Side-chain swaps in a minibinder against an MBL fold metallo-hydrolase

The starting design is a 64-residue minibinder with two helices, and the model cannot place it reliably on its target, an MBL fold metallo-hydrolase from Oscillospiraceae. All structures and outcomes here are computed predictions, untested by experiment.

Target sequence: MIKITLLANAGLLLEAPGARLLVDALFSLPAPGFSAPSGQMLDSALRGGVDCLLVTHRHPDHFSEELAERYAAHGDLAEILLPETEPGQTVSRPGWSVEVIRTGHLAGGNAFGAVPHNCYLIDLFGVRLLITADAEFRVSKAAKAFCNARADVIFVNPVFFSNSVGQRILRDCAPRLVCVYHVPFLKDDIGGLRRLAAGSLRRFGSAHNRVEALMEEGQTLFY

Starting design: RKYTEEEIKQLREMLAHQISWVREIIKDLDDDDDDDSDPDISNLKGFEKELERMLNKLEAELMA

Predicted structure:
Amino acid sequence: MIKITLLANAGLLLEAPGARLLVDALFSLPAPGFSAPSGQMLDSALRGGVDCLLVTHRHPDHFSEELAERYAAHGDLAEILLPETEPGQTVSRPGWSVEVIRTGHLAGGNAFGAVPHNCYLIDLFGVRLLITADAEFRVSKAAKAFCNARADVIFVNPVFFSNSVGQRILRDCAPRLVCVYHVPFLKDDIGGLRRLAAGSLRRFGSAHNRVEALMEEGQTLFY
Amino acid sequence: RKYTEEEIKQLREMLAHQISWVREIIKDLDDDDDDDSDPDISNLKGFEKELERMLNKLEAELMA
């Protein structure tokens, strides 16, 4: 049984007996209209430490070096997997492994040049979880890599899930669970993105085995 | 909250990403069996304009 906890946005805690993996959760500066995890949520999620912090890319709404240094100084992060990790690399430990799948960042990420972006295929006690974060998915190489991953669970943002190319990828990959994340909390949602996500689940959800939206701080799913 | 110069540059990049992200959603919804009266499209267009206003404001602060 895998426990999936949303911290905020694309920030996740993935837990199984003997392994705790934190993904894109150590940040404090959200994009306008999005959310950041509370300090209480971070302290709770990091209590007892995590085996690995995974960072898909260095945008401020996915990673704060200051926060990572602070928690690392207390011994709370046993390993950190940064987006400079080469694609095709695999990190293997007892009970979990991570394969790096490099993609581009979704269109509009080029105001300051290219940003390295890694998707992560996590094997957690035999359950395959694919983290796509802000991946540019409208490229055939990315679509092939995602389907070749044979993920049991795939995490996608609302752009991916609402897009016809994204929907085709999800139908072709046929994961057992699709998690729609990178959705703001109600108090921060000036753009109506929660309604968009809910609407897309109503429109497309029946095409998939199971679809869940992660929209609340501390929201927990079991796989 | 007051932002450092580095934080302002990061927010500017994030705003540019968000504007493009929202435009892609609008494009998909607007072209797909479109219902011109869809309130989700109208709300997203309003959000896009607010993001553009925020970006312009941050760019003005960088020039100051």
């Amino acid at each position: 049984m895998i426990k999936i906890t949303l911290l905020a946005n694309a920030g996740l805690l993935l837990e199984a007996p003997g392994a705790r993996l934190l993904v894109d959760a150590l940040f404090s500066l959200p994009a306008p209209g999005f959310s950041a995890p509370s300090g209480q949520m971070l302290d709770s999620a990091l209590r007892g430490g995590v085996d690995c912090l995974l960072v898909t890319h260095r945008h401020p709404d996915h990673f704060s070096e200051e926060l990572a240094e602070r928690y690392a100084a207390h011994g709370d992060l046993a390993e950190i997997l940064l987006p400079e990790t080469e694609p095709g690399q695999t990190v293997s430990r007892p009970g979990w492994s991570v394969e790096v799948i490099r993609t581009g960042h979704l269109a509009g990420g080029n105001a300051f040049g290219a940003v390295p972006h890694n998707c992560y295929l996590i094997d957690l006690f035999g359950v395959r979880l694919l983290i796509t974060a802000d991946a540019e998915f409208r490229v055939s190489k990315a679509a092939k890599a995602f389907c070749n991953a044979r993920a049991d669970v795939i995490f996608v943002n609302p752009v991916f899930f609402s897009n016809s190319v994204g929907q085709r990828i999800l139908r072709d990959c046929a994961p057992r669970l699709v998690c729609v994340y990178h959705v703001p909390f109600l108090k921060d949602d000036i753009g109506g993105l929660r309604r968009l996500a809910a609407g897309s689940l109503r429109r497309f959800g029946s095409a998939h085995n199971r679809v869940e939206a992660l929209m609340e701080e501390g929201q927990t799913l079991f796989y | 909250r007051k932002y450092t110069e580095e934080e302002i540059k990061q927010l500017r990049e994030m705003l540019a990403h968000q504007i493009s992200w929202v435009r892609e959603i609008i494009k998909d919804l607007d072209d797909d069996d479109d219902d011109d009266s869809d309130p989700d499209i109208s709300n997203l267009k309003g959000f896009e304009k607010e993001l553009e206003r925020m970006l312009n404001k941050l760019e003005a602060e960088l020039m100051a």

Each mutant is made from the running best, initially the starting design, and is compared with it.

The predicted affinity conferred by alanine in place of Ile25 roughly equals that of the running best. The swap trims a branched hydrophobic side chain in the binder's first helix to a methyl group. Neither version settles on the target, so there are no contacts to compare, and Ile25 stays.

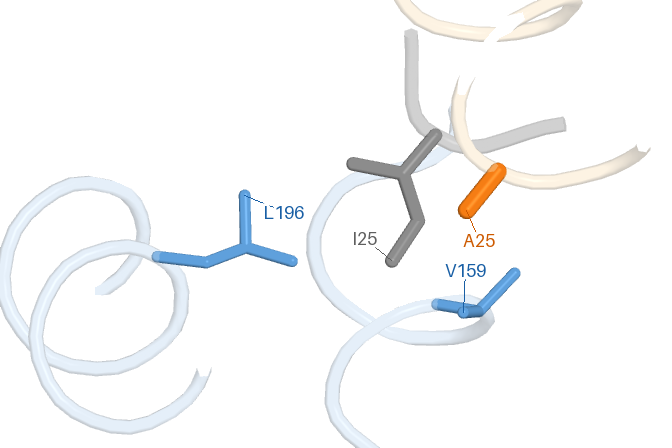
Alanine in place of Ile25, with the old side chain in gray, the new one in orange, and target residues Val159 and Leu196 in blue. Throughout, dashed lines are the polar contacts of just the one model drawn; the text follows the consensus of the predictions, so the two can differ.

With valine in place of Tyr3 and isoleucine in place of Leu51, modelled affinity stands about level with that of the running best. One swap removes an aromatic ring from the binder's opening loop, and the other moves a side-chain branch point in its second helix. Placement remains uncertain, and neither is kept.

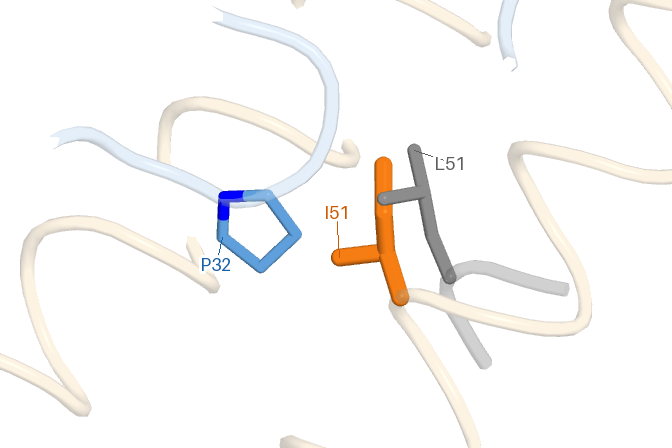
Isoleucine in place of Leu51, shown with target Pro32.

Binding-wise, the mutant with methionine in place of Ile25 and serine in place of Phe47 is predicted to be essentially unchanged. The first helix gets a more flexible hydrophobic group, while the second trades a ring for a small hydroxyl side chain. No dependable binding position emerges, and both swaps are dropped.

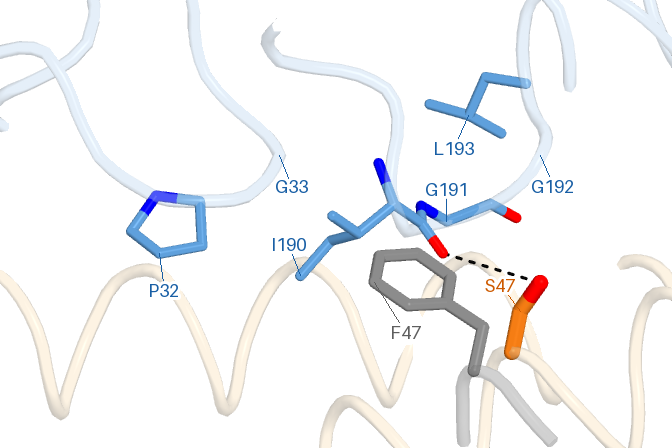
Serine in place of Phe47, shown with target Pro32, Gly33 and Ile190 through Leu193.

As for glutamine in place of Met54, the binder ends up binding about as well as before in the model. The methionine, in the second helix, had no assignable partner, whereas the glutamine rests against Pro32 in a target loop. That contact brings no evident advantage, so Met54 is retained.

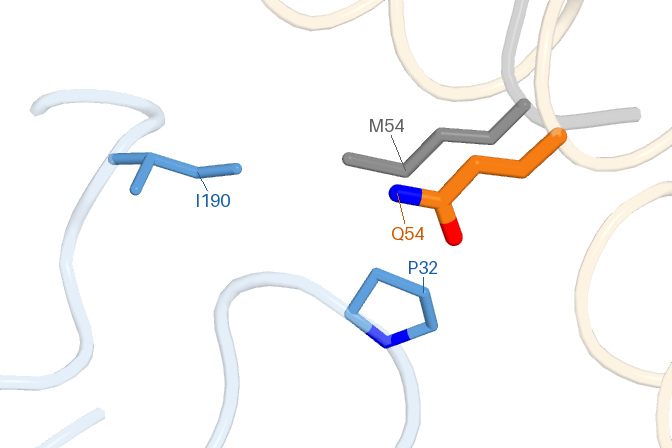
Glutamine in place of Met54, shown with target Pro32 and Ile190.

Glutamine in place of Leu44 and alanine in place of Phe47: no real change in predicted binding. Both remove hydrophobic surface from the second helix, but with placement unresolved before and after, there may be little interface to lose. The starting design remains the running best.

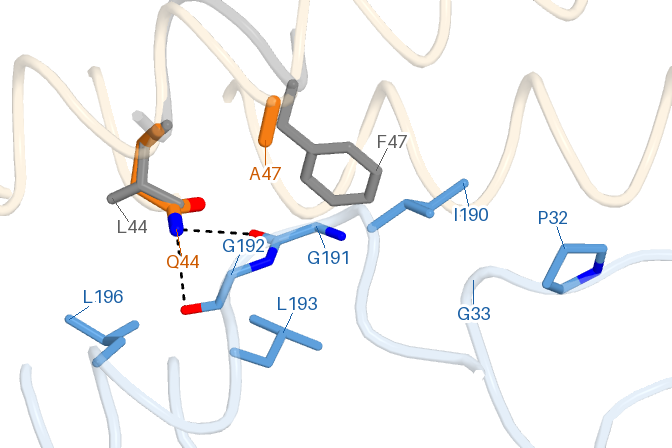
Glutamine in place of Leu44 and alanine in place of Phe47, shown with target residues including Pro32, Ile190, Leu193 and Leu196.

The computed affinity conferred by alanine in place of Met14 about matches that of the running best. A long, sulfur-containing side chain disappears from the first helix, and the swap is not kept. Since neither version docks convincingly, the tie says little about what this position could do in a formed interface.

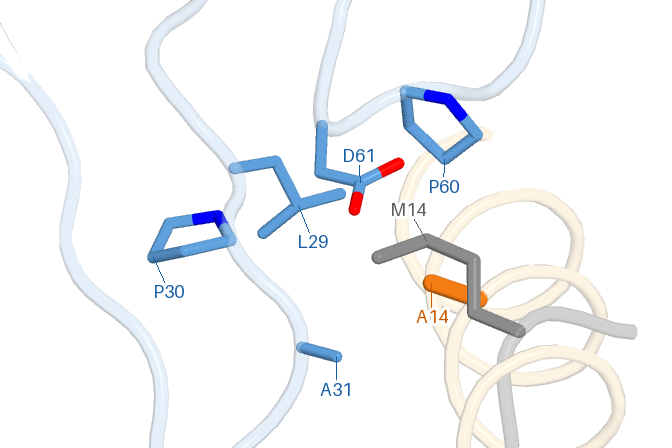
Alanine in place of Met14, shown with target Leu29 through Ala31, Pro60 and Asp61.

With glutamate in place of Gln10, expected affinity stands roughly level with that of the running best. The swap adds a negative charge to the first helix with almost no change in size. The binder still has no well-defined seat, and the glutamate is set aside.

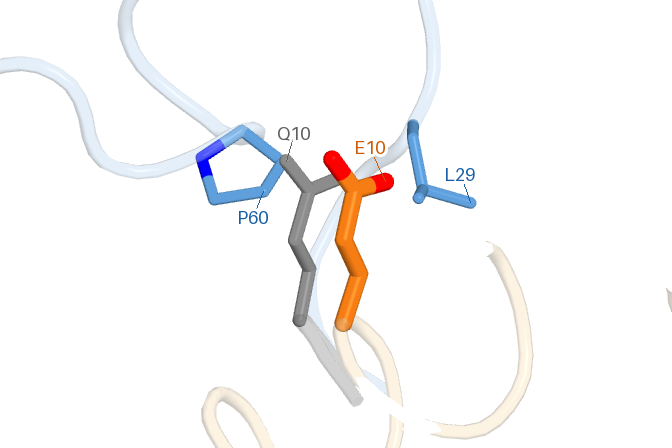
Glutamate in place of Gln10, shown with target Leu29 and Pro60.

In predicted binding, the mutant with isoleucine in place of Glu24 and alanine in place of Pro39 is improved. The previously unplaced binder now sets Ile24, in its first helix, against target Arg138, while Ala39, in its second, only grazes target Arg195. Isoleucine offers nonpolar surface where there was a charge, and alanine generally suits a helix better than proline. Either could be responsible, and both are carried into the new running best.

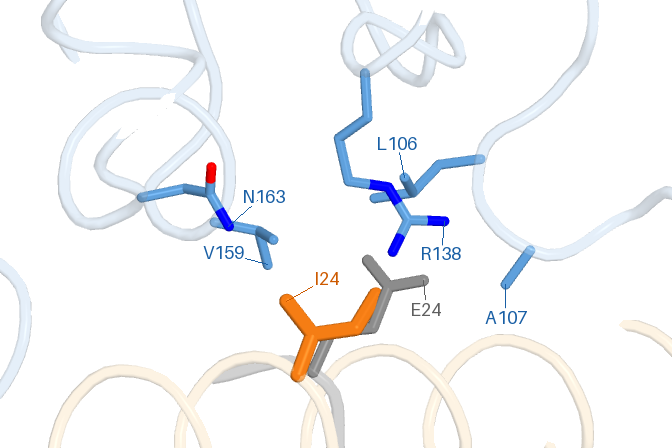
Isoleucine in place of Glu24, shown with target Leu106, Ala107, Arg138, Val159 and Asn163.

As for aspartate in place of Glu13, the binder ends up binding far better in the model. The glutamate, in the first helix, lay against target loop residues His59 and Phe112; the aspartate lies against His59 and Val115. Elsewhere, binder Trp21 gains contact with target Pro158, and binder Leu44 with target Leu196. The charge is the same and the side chain is one methylene shorter, which suggests that a shorter reach lets both helices seat more closely. Asp13 is carried forward.

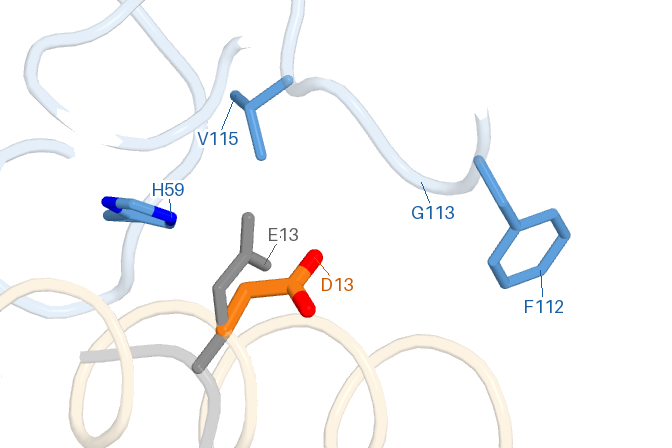
Aspartate in place of Glu13, shown with target His59, Phe112, Gly113 and Val115.

Methionine in place of Gln10 and aspartate in place of Trp21: a better binder, by prediction. Both are in the first helix. Met10 keeps the glutamine's contacts with target Arg58 and Pro60 and adds His59. Asp21 retains only target Val159, giving up the tryptophan's contacts with Phe34, Pro158 and Leu193. Binder Tyr3 now reaches target Leu29 and binder His17 reaches target Ala107, while binder Gln18 and Phe47 come off target Phe34 and Pro32, respectively. Methionine may fit its loop better, or losing the bulky ring may let the helix adjust, but the effects cannot be separated. Both swaps join the running best.

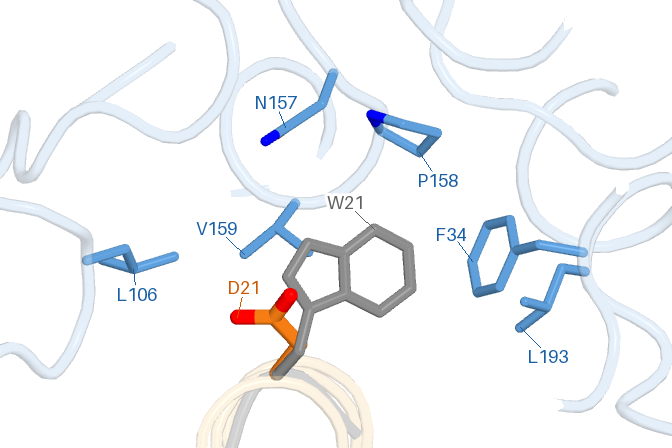
Aspartate in place of Trp21, shown with target residues including Phe34, Pro158, Val159 and Leu193.

The predicted affinity conferred by isoleucine in place of Met14 trails that of the running best by a wide margin. The methionine spans two target loops, touching Ala31 on one and His59, Pro60 and Asp61 on the other, and isoleucine falls short of Asp61. Binder Leu11 also loses target Pro60 and binder His17 loses target Ala107, although binder Gln18 picks up target Ala31. With the binder seated, this spot seems to need length and flexibility as well as hydrophobicity. Met14 stays.

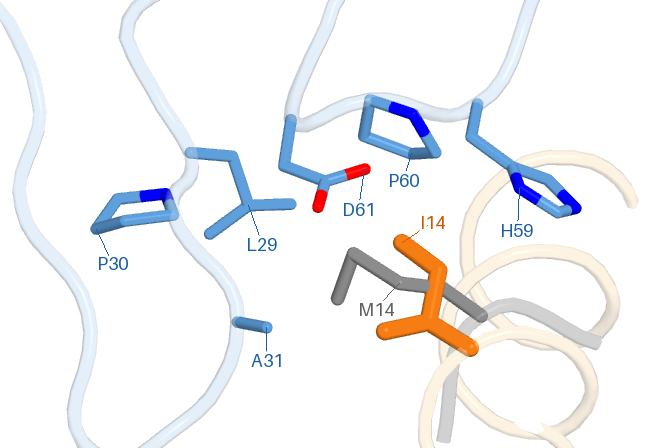
Isoleucine in place of Met14, shown with target Leu29 through Ala31 and His59 through Asp61.

With glutamate in place of both Leu11 and Asp40, computed affinity stands far below that of the running best. In the first helix, Leu11 nestled against target Leu29 and Pro60, nonpolar residues that the glutamate merely brushes. In the second, Asp40 formed a salt bridge with target Arg195 and leaned on Leu196, and its longer replacement hardly meets either. Binder Leu44 loses target Leu196 too. A new salt bridge from binder Arg1 to target Glu66 does not compensate, nor do contacts from binder Gln18 and Ile25 to target Phe34 and Leu196. Either swap could explain the loss, and neither is kept.

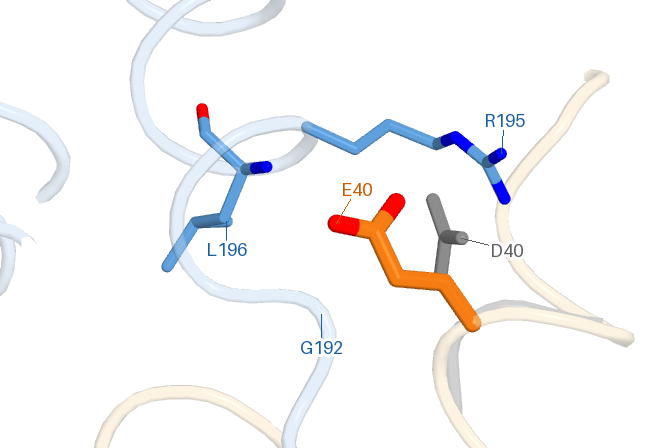
Glutamate in place of Asp40, shown with target Gly192, Arg195 and Leu196.

Binding-wise, the mutant with asparagine in place of Asp28 is predicted to be severely impaired. Both versions of this first-helix residue touch and hydrogen-bond to target Asn163, so the local contacts do not explain the drop. Farther off, binder His17 loses its hydrogen bond to target His105, while binder Ser20 gains one to the backbone of target Gly108, and binder Gln18 and Ile25 meet target Phe34 and Leu196. Removing the charge may subtly alter how the helix lies. Asp28 stays.

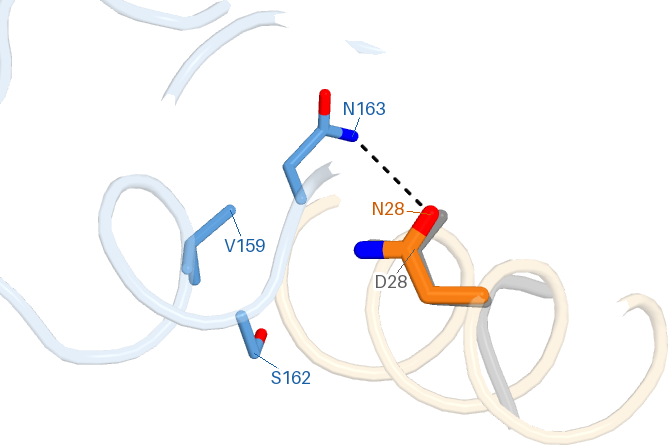
Asparagine in place of Asp28, shown with target Val159, Ser162 and Asn163.

As for isoleucine in place of Gln18, the binder is expected to end up binding far worse. The glutamine, in the first helix, hydrogen-bonds to the backbone of target Pro32. Isoleucine has no polar group for this and sits against target Ala31 and Phe34. Binder Ile25 takes over from Leu44 at target Leu196, binder Phe47 gains target Pro32 and Gly33, and binder His17 again loses its bond to target His105. The added packing apparently cannot replace the hydrogen bonds, and Gln18 is retained.

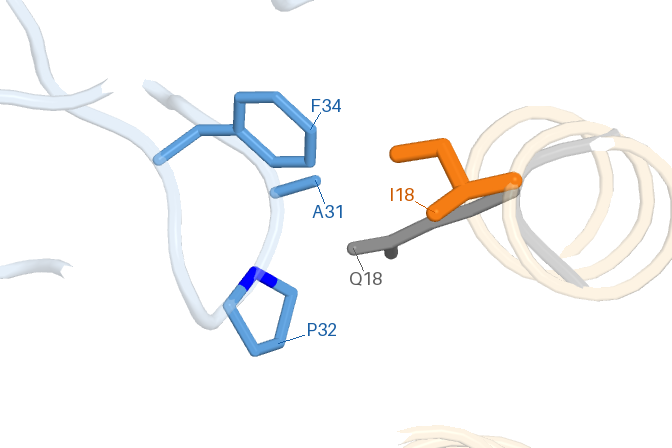
Isoleucine in place of Gln18, shown with target Ala31, Pro32 and Phe34.

Isoleucine in place of Asp13: a much worse binder in the model. In the running best, the aspartate hydrogen-bonds to target His59 and touches Phe112; isoleucine keeps only Phe112. Binder Leu11, Met14 and His17 lose target Pro60, His59 and Ala107, respectively, though binder Ile25 gains target Leu196. Taken with the poorer showing of glutamate, this suggests that the position needs a side chain both short and polar. Asp13 stays.

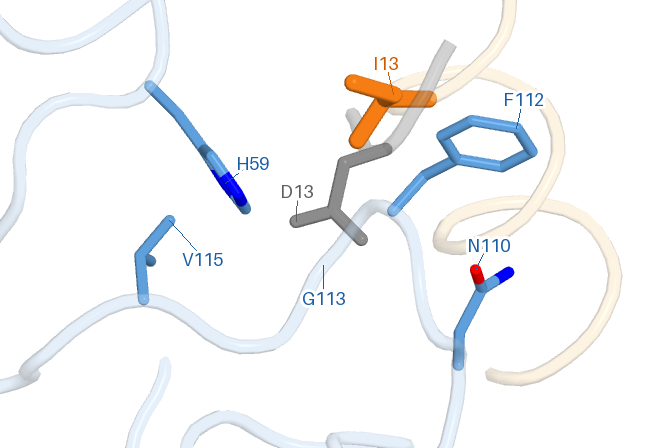
Isoleucine in place of Asp13, shown with target His59, Asn110, Phe112, Gly113 and Val115.

The modelled affinity conferred by glutamine in place of Ala16 and asparagine in place of Phe47 trails that of the running best. Ala16, in the first helix, sat against target Phe112, whereas the larger glutamine finds no lasting partner. Binder Phe47 covered target Ile190 and Gly191; asparagine keeps Gly191 and hydrogen-bonds to the Ile190 backbone. The whole binder shifts, its Leu11, Met14 and His17 gaining target Ala31, Phe34 and Phe112 as its Met10, Leu11 and Arg12 lose target His59, Pro60 and Phe112. Lost nonpolar packing at either swapped site could be the cause, and neither swap is kept.

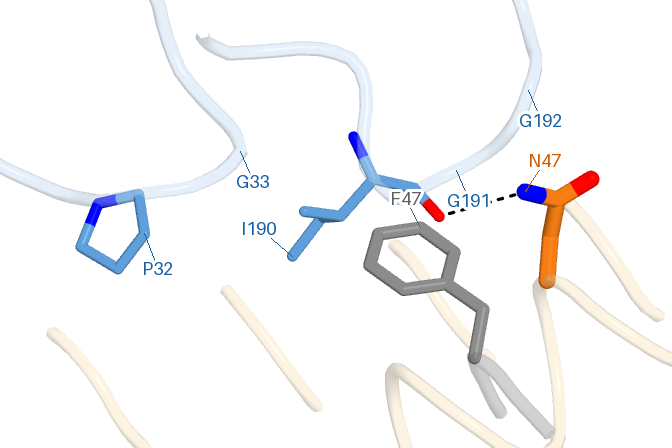
Asparagine in place of Phe47, shown with target Pro32, Gly33 and Ile190 through Gly192.

The best design overall carries methionine in place of Gln10, aspartate in place of both Glu13 and Trp21, isoleucine in place of Glu24 and alanine in place of Pro39. It is predicted to bind far better than the starting design, with a confidently modelled interface.

Final design: RKYTEEEIKMLRDMLAHQISDVRIIIKDLDDDDDDDSDADISNLKGFEKELERMLNKLEAELMA

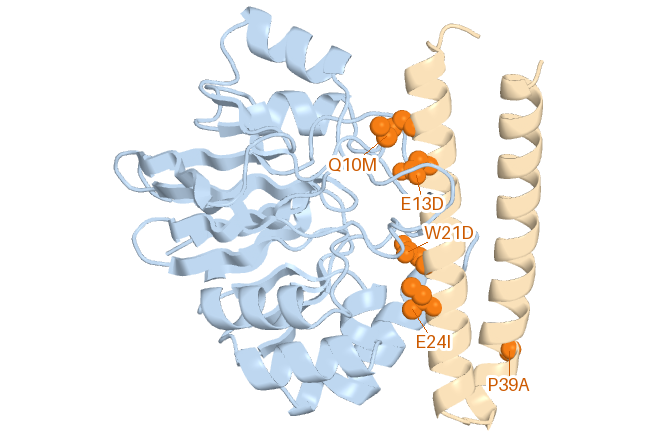
The final complex, with the target in pale blue, the binder in pale orange, and side chains that differ from the start as orange spheres.

Against this target, the predictions favor a first helix that lies across the loops with precisely placed polar groups. Binder position 13 gives the clearest case, preferring a short aspartate at target His59 over glutamate or isoleucine. Position 18 prefers glutamine, which bonds to the backbone of target Pro32, and position 28 prefers aspartate to its neutral amide beside target Asn163. Binder His17 hydrogen-bonds to target His105, Asn110 and the Leu106 backbone. It is never swapped, but its contacts erode in several of the poorest mutants, so it is probably worth preserving.

Around these, the predictions favor a long, flexible methionine at binder position 14. Less certainly, because the evidence comes from paired swaps, they favor nonpolar side chains at 10 and 11 near target Pro60, a small one at 16 against target Phe112, and isoleucine at 24, which ends up against target Leu106 and Val159. With the same caveat, the second helix does best with aspartate at 40 for target Arg195 and phenylalanine at 47 over target Ile190 and Gly191.

The predictions argue against trading hydrogen bonds for hydrophobic contact, and against assuming that a similar side chain is a safe substitute. Once the binder is seated, a single methylene, branch or charge can change its computed binding greatly.